Designing an antibody Fv against a Burkholderia response regulator

The target is a Burkholderia response regulator transcription factor, or possibly one domain of it: MCPTQLVLIVDDDPSVRSSLRSLVRSIGCEARTFESGDSLLLSEAGENAPADCVICDINMPGISGIELQAALCRRGVTIAFIFLSAYLTERVRDAALAGGALCVLEKPADPDLLCRWLAIALERSRSGSTAA

The starting binder is an antibody Fv: VH: EVQLVESGGGLVQPGGSLRLSCAASGFTISSFDMTWVRQAPGKGLEWIGYIDSKSGSTYYASWAKSRSTISRDTSKNTVYLQMGSLRAEDMAVYYCARLVYFLSWVMAAWGQGTTVTVSS VL: AIRMTQSPSSFSASTGDRVTITCQASESIDKYLSWYQQKPGKAPKLLIYYASYLLSGVPSRFSGSGSGTDFTLTISSLQPEDFATYYCAQSTDGPTIKFVFGGGTKVEIK

Co-folded model of the target and the binder:
Amino acid sequence: MCPTQLVLIVDDDPSVRSSLRSLVRSIGCEARTFESGDSLLLSEAGENAPADCVICDINMPGISGIELQAALCRRGVTIAFIFLSAYLTERVRDAALAGGALCVLEKPADPDLLCRWLAIALERSRSGSTAA
Amino acid sequence: EVQLVESGGGLVQPGGSLRLSCAASGFTISSFDMTWVRQAPGKGLEWIGYIDSKSGSTYYASWAKSRSTISRDTSKNTVYLQMGSLRAEDMAVYYCARLVYFLSWVMAAWGQGTTVTVSS
Amino acid sequence: AIRMTQSPSSFSASTGDRVTITCQASESIDKYLSWYQQKPGKAPKLLIYYASYLLSGVPSRFSGSGSGTDFTLTISSLQPEDFATYYCAQSTDGPTIKFVFGGGTKVEIK
Repeated sequence: MCPTQLVLIVDDDPSVRSSLRSLVRSIGCEARTFESGDSLLLSEAGENAPADCVICDINMPGISGIELQAALCRRGVTIAFIFLSAYLTERVRDAALAGGALCVLEKPADPDLLCRWLAIALERSRSGSTAA
Repeated sequence: EVQLVESGGGLVQPGGSLRLSCAASGFTISSFDMTWVRQAPGKGLEWIGYIDSKSGSTYYASWAKSRSTISRDTSKNTVYLQMGSLRAEDMAVYYCARLVYFLSWVMAAWGQGTTVTVSS
Repeated sequence: AIRMTQSPSSFSASTGDRVTITCQASESIDKYLSWYQQKPGKAPKLLIYYASYLLSGVPSRFSGSGSGTDFTLTISSLQPEDFATYYCAQSTDGPTIKFVFGGGTKVEIK
């Protein structure tokens, strides 16, 4: 039995959270959803049950997705980030990638494209896990 | 659900010592830095110090450093505060809190406190 | 060492009032400031971090502003559950964590 991989989903829109949860589960992964960056930071996500990927909205009330990634890094948690943005600009993309994001996709994300990036993130996490 | 429960308060004599416990549930203390804060009757909040979740290293406010020891037992998911040479001004409610980094360090979850009374 | 001065120390207000509480640091603390609410007999709870960011679940009538040395907490329309003592606290980015609290501001019902 292969270990089930975990994807964290952070978006303030409940319909987006539900759609992404369904997508992640359709490829055989466990999904946990968070309505905000600070709700994720208050949890043990990535510490207690290592997460393999984060799908995260950049623009959220409170802490932004880019700030969330930086805060997790400060905590010593290194997880691949796939960002979603309704207002994608060159400046936003550059900031996210400079912070170490895997990619930035415009909302609404094409499900096939998102699944391709998820596969990349999950493979990198499996390789990192087995390399240790 | 995250919960912090302090215990070990009560009546102590001047010159005596205290040993307080903070039992955590809903998370492991190896994942989050933990801190102690006190509040004298009718007074404000006063930070005491913290313990680093990864290393177990401790750091204290200047006034507390010579008389205070913060420690933990990860197997019991419990943080401790020991303080000696107690005086009347040490009479307070003692809180433990979980530290989280939100662009800066904050005290995100608090226990309800345990009361230490110093007789005089 | 940094001192945090809150004003006023207390004041009376009515439900629906706009409330402003100030906090002044003795030297620049950038945006490393948080606001806590404490009701009698209860532990404090975090409201605002990094000067202006509202913790999820905190009502939108709360807002924070400022940077450097001068900071404010505003309650746009005071509700019955908002009568409490409010504390500012200097916080840090690290690597060593420190906190310095202001003296508190008690908001009392008129």

Numbering runs sequentially along each chain. Binder residues carry VH or VL, and all others belong to the target. The site is largely helical, with acidic D38, E44, E47 and E67, hydrophobic L41, L42 and I63, and basic R74 and R75. At the start, the first VH loop meets E44, the third lies across the hydrophobic residues, and the second VL loop reaches D38 and E67. However plausible they look, the structures and binding effects here are all computed, not measured.

1. VH F27 rests against E44, and VH S31 touches and hydrogen-bonds to it. Up, down or flat: where does binding go with F to L at position 27 and S to N at position 31? Down, and far down, in the prediction. The mutant has no reliable pose, so there are no new contacts to inspect. The fit around E44 may need the ring, the small hydroxyl or both. Neither mutation is kept.

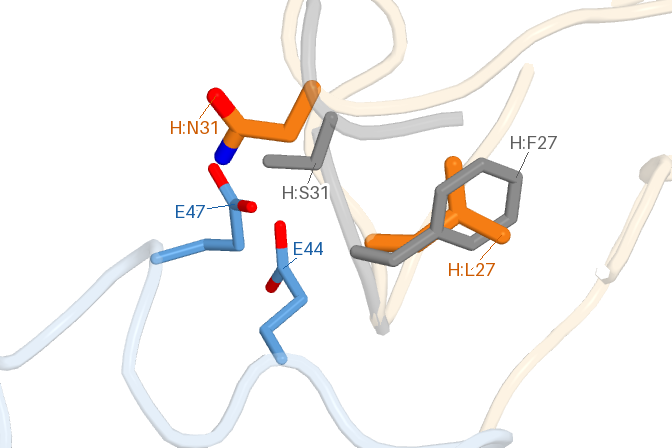
VH F to L at position 27 and S to N at position 31 are laid onto the earlier pose near E44 and E47, with old side chains gray, new ones orange and target residues blue. Here and below, any dashes link polar atoms that lie close in one sampled model; a bond that most other predictions lack is treated as absent in the text.

2. VH F102, in the third loop, lies against D38, L41 and L42. Can you tell me whether binding gets worse or better with F to L at position 102? Much better, the prediction says. The leucine keeps D38 and L41, and the framework residue VL Y49 now settles against D38. A smaller hydrophobic side chain may let the surfaces sit closer. This mutant becomes the running best.

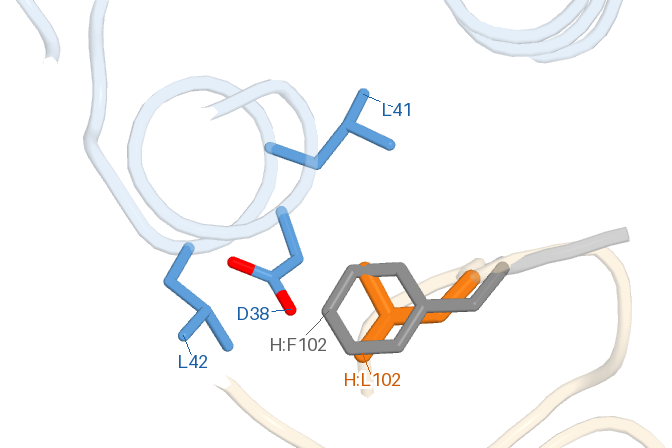
VH F to L at position 102 is shown with D38, L41 and L42.

3. VH L102 now touches D38 and L41. Should we prioritize L to W at position 102 when choosing binders to make? No; predicted binding falls steeply, and no convincing pose emerges. Leucine outdoes both phenylalanine and tryptophan, which suggests there is little room here for an aromatic ring. The leucine stays.

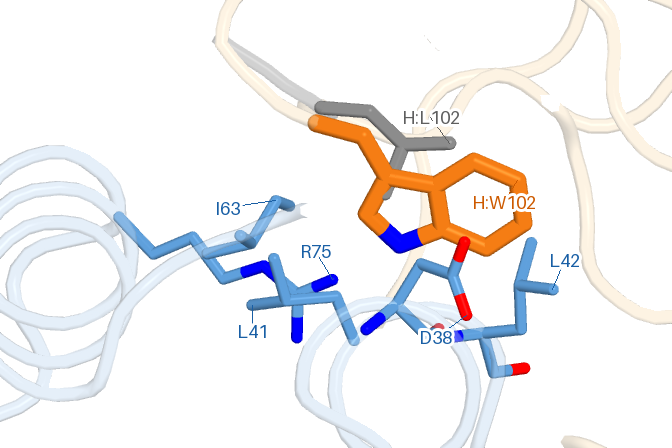
VH L to W at position 102 is laid onto the earlier pose among D38, L41, L42, I63 and R75.

4. VH F27 leans on E44, while VL D93, in its chain's third loop, makes a backbone hydrogen bond to R74. Built with VH F to E at position 27 and VL D to W at position 93, would a mutant beat the running best? Probably not; it is expected to fall far short. Its placement is uncertain, but one mutation brings a negative charge toward E44 and the other removes one near R74. Either could hurt, and both are dropped.

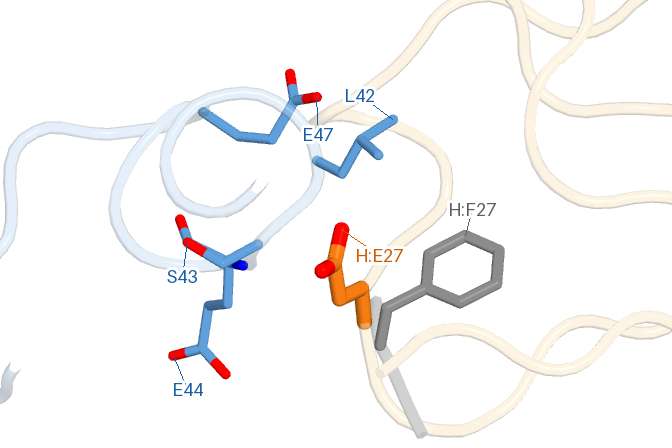
VH F to E at position 27 appears beside L42, S43, E44 and E47.

5. VH Y101 contacts A71 and R74, VL L55 contacts D38, and VL G94 only grazes R74. Would the Fv bind better or worse after VH Y to L at position 101, with VL L to F at position 55 and G to L at position 94? Worse, as modelled. VH L101 makes a backbone hydrogen bond to R75, VL F55 meets L42, and VL L94 finds no lasting partner. VH F32 gains L42 and E47, but VL Y49 loses its hydrogen bond and packing with D38. That loss may be the cost, though no single mutation can be blamed. The running best stands.

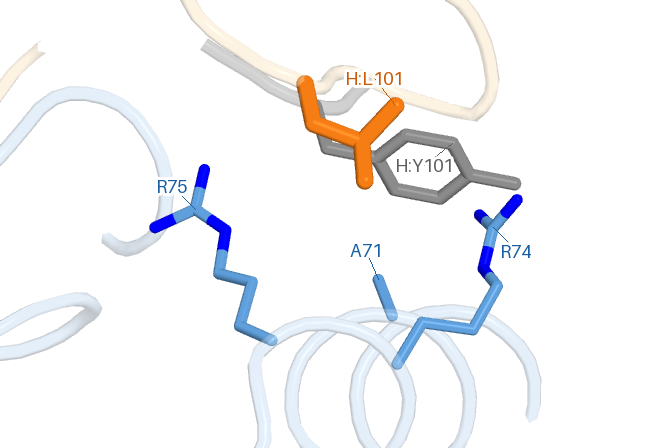
VH Y to L at position 101 is shown with A71, R74 and R75.

6. VH S30 has no regular contact, VH F32 touches E44, and VL L55 touches D38. Up, down or flat: what follows from VH S to H at position 30 and F to I at position 32, plus VL L to F at position 55? Sharply down, by prediction, with no trustworthy pose, so nothing is kept. Both mutants carrying VL F55 fare poorly, which casts suspicion on it, but losing the VH F32 ring could matter as much.

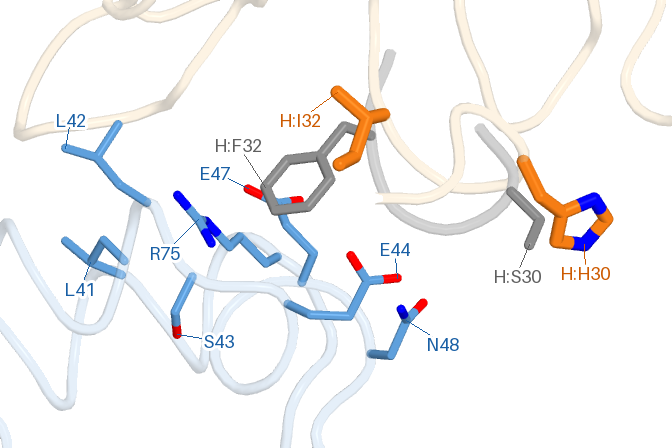
VH S to H at position 30 and F to I at position 32 appear with target residues including S43, E44, E47 and N48.

7. In the running best, VH S31 hydrogen-bonds to E44 and N48 and touches E47, while VH Y101 rests on A71 and R74. Can you say whether binding improves or worsens with S to H at position 31 and Y to F at position 101? Most likely neither; the prediction is about level. Histidine preserves the hydrogen bonds, and phenylalanine stays on R74. VH F32 gains E47, while VH T28 loses its side-chain bonds to E44 and N48. Gains and losses may cancel, and the mutations are left behind.

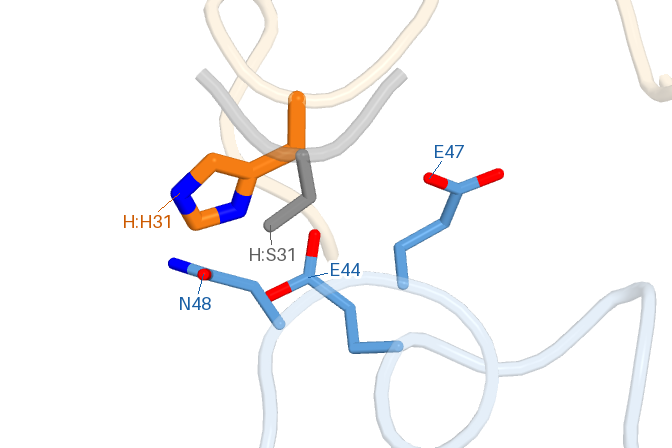
VH S to H at position 31 is shown with E44, E47 and N48.

8. VH T28 hydrogen-bonds to E44 through its backbone, and to E44 and N48 through its side chain. Does T to S at position 28 deserve priority? Not particularly; computed binding is about unchanged. Serine retains only the backbone bond, so the side-chain bonds seem to add little, perhaps because water competes for them. The running best keeps its threonine.

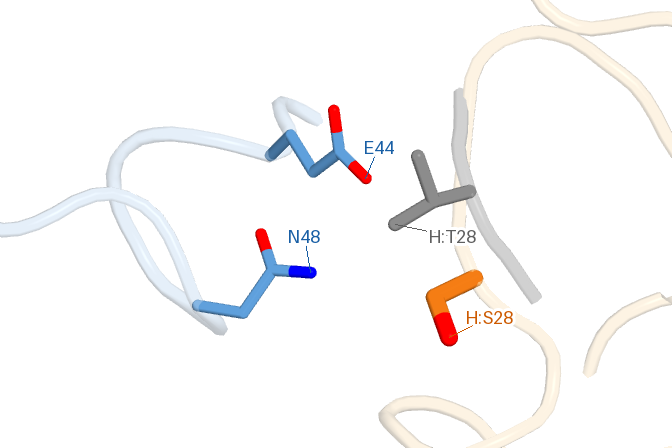
VH T to S at position 28 appears beside E44 and N48.

9. VH Y101 still lies on A71 and R74, and VL G94 just brushes R74. If we built VH Y to L at position 101 with VL G to N at position 94, would it beat the running best? Most likely yes, going by the prediction, and both mutations carry forward. VH L101 touches R74 and makes a backbone hydrogen bond to R75, while VL N94 has no stable contact. VH F32 gains E47 and VH L102 gains L42, although VH T28 lets go of N48, VH L103 of E67, and VL S56 of S36. The loops may simply sit better. The same leucine appears in mutant 5, so the accompanying VL mutations evidently matter.

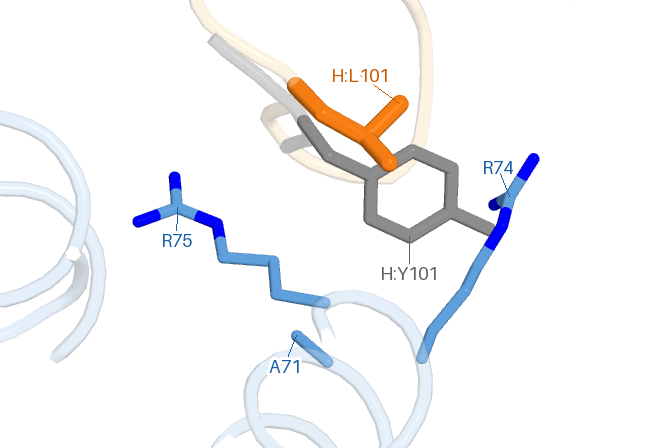
VH Y to L at position 101 is drawn against A71, R74 and R75.

10. VH S31 bonds to E44 and N48, VH S57 in the second loop has no steady partner, and VH L101 engages R74 and R75. Is binding better or worse after S to K at position 31, S to N at position 57 and L to F at position 101? Worse, according to the prediction. The lysine merely touches E47, the asparagine stays unengaged, and the phenylalanine keeps R74 without the bond to R75. Lost hydrogen bonds are a plausible cause, and all three mutations are discarded.

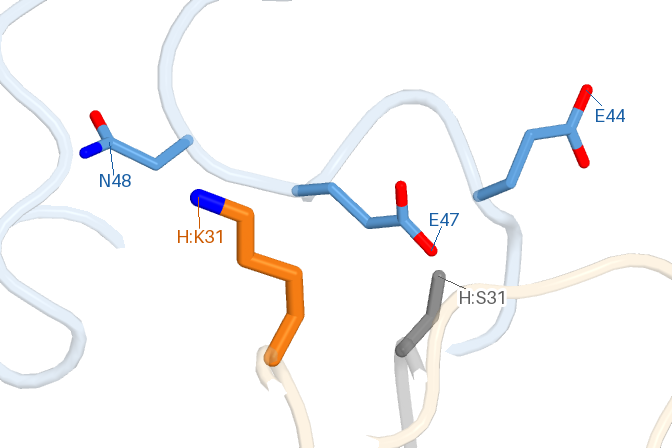
VH S to K at position 31 is shown with E44, E47 and N48.

11. VH T28 bonds to E44, and VH S31 to E44 and N48. VL Y53 covers G62, I63 and E67, hydrogen-bonding to the last. Up, down or flat: what comes of VH T to N at position 28 and S to N at position 31, with VL Y to R at position 53? Down, as computed, so none is retained. VL R53 forms a salt bridge with E67 and bonds to the G62 backbone, and VH L103 regains E67. But the arginine leaves I63, VH N28 keeps only its backbone bond, and VH N31 bonds to E44 while just touching N48. The new charge pair apparently cannot repay these losses.

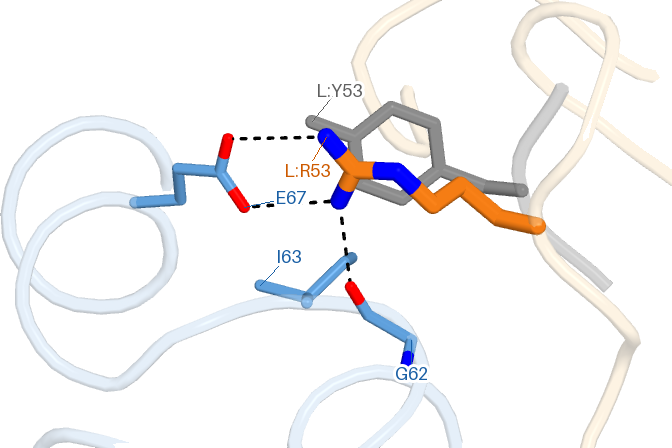
VL Y to R at position 53 appears with G62, I63 and E67.

12. VH L101 engages R74 and R75, while VL Y49 hydrogen-bonds to D38 and lies against D38 and I63. Can you tell me which way binding moves with VH L to I at position 101 and VL Y to K at position 49? It is predicted to get much worse, with no dependable pose. Lysine might seem suited to D38, but it lacks the tyrosine's broad ring, and isoleucine's branching near the backbone could also strain the loop. Neither is adopted.

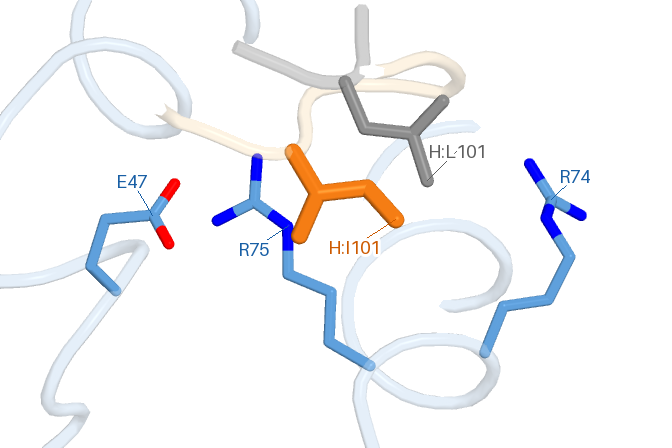
VH L to I at position 101 is shown with E47, R74 and R75.

13. VH T28 bonds to E44, VH S30 has no consistent contact, and VH L101 meets R74 and R75. Should we prioritize T to S at position 28, S to T at position 30 and L to R at position 101? Yes; predicted binding rises, and this becomes the running best. VH S28 keeps the backbone bond, VH T30 remains unengaged, and VH L103 recovers E67. VH R101 lies against R74 despite their like charges. Arginines can stack, but the contacts do not clearly explain the gain, and the credit belongs to the set.

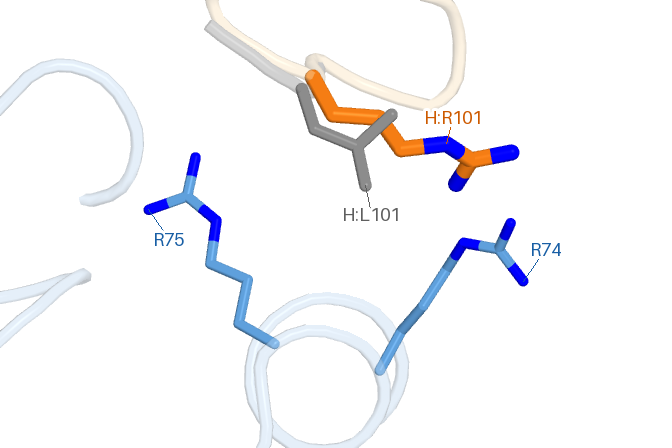
VH L to R at position 101 appears beside R74 and R75.

14. VL Y49 touches D38 and I63 and hydrogen-bonds to D38. Assuming Y to G at position 49 were built, would it beat the running best? Probably not; it is predicted to fall far short, without a credible pose. Glycine removes both ring and hydroxyl, and because this mutation comes alone, it suggests that the tyrosine supports the interface. The tyrosine stays.

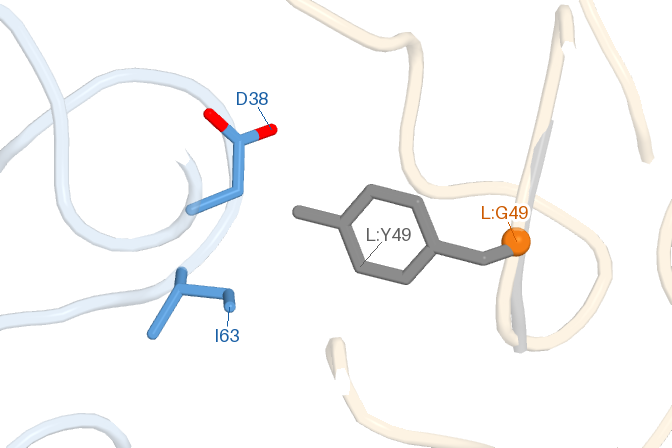
VL Y to G at position 49 is laid onto the earlier pose near D38 and I63.

The best design overall is mutant 13, with a confidently modelled interface and far better predicted binding than the start. Its new residues are VH S28, T30, R101 and L102, and VL N94: VH: EVQLVESGGGLVQPGGSLRLSCAASGFSITSFDMTWVRQAPGKGLEWIGYIDSKSGSTYYASWAKSRSTISRDTSKNTVYLQMGSLRAEDMAVYYCARLVRLLSWVMAAWGQGTTVTVSS VL: AIRMTQSPSSFSASTGDRVTITCQASESIDKYLSWYQQKPGKAPKLLIYYASYLLSGVPSRFSGSGSGTDFTLTISSLQPEDFATYYCAQSTDNPTIKFVFGGGTKVEIK

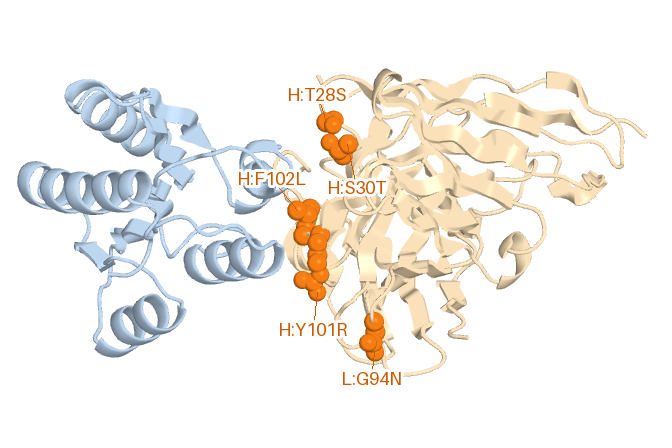
The whole final complex shows the target in pale blue, the binder in pale orange and the side chains that differ from the start as orange spheres.

So what does this target want? Most clearly, the predictions favor a medium-sized hydrophobic leucine at VH 102, against D38, L41 and L42, and a tyrosine at VL 49, spanning D38 and I63. On the weaker evidence of combined mutations, they favor aromatic rings at VH 27 and VH 32 and a hydrogen-bonding side chain at VH 31, all around E44, along with VL Y53 over I63 and E67, VL L55 on D38, and VL D93, which finally forms a salt bridge with R74. VH 101 accepts leucine or arginine against R74 in suitable company, and VH 28 takes serine or threonine. The predictions argue against aromatic bulk at VH 102, against stripping the ring from VL 49, and against assuming that a positive charge helps just because an acidic target residue lies nearby.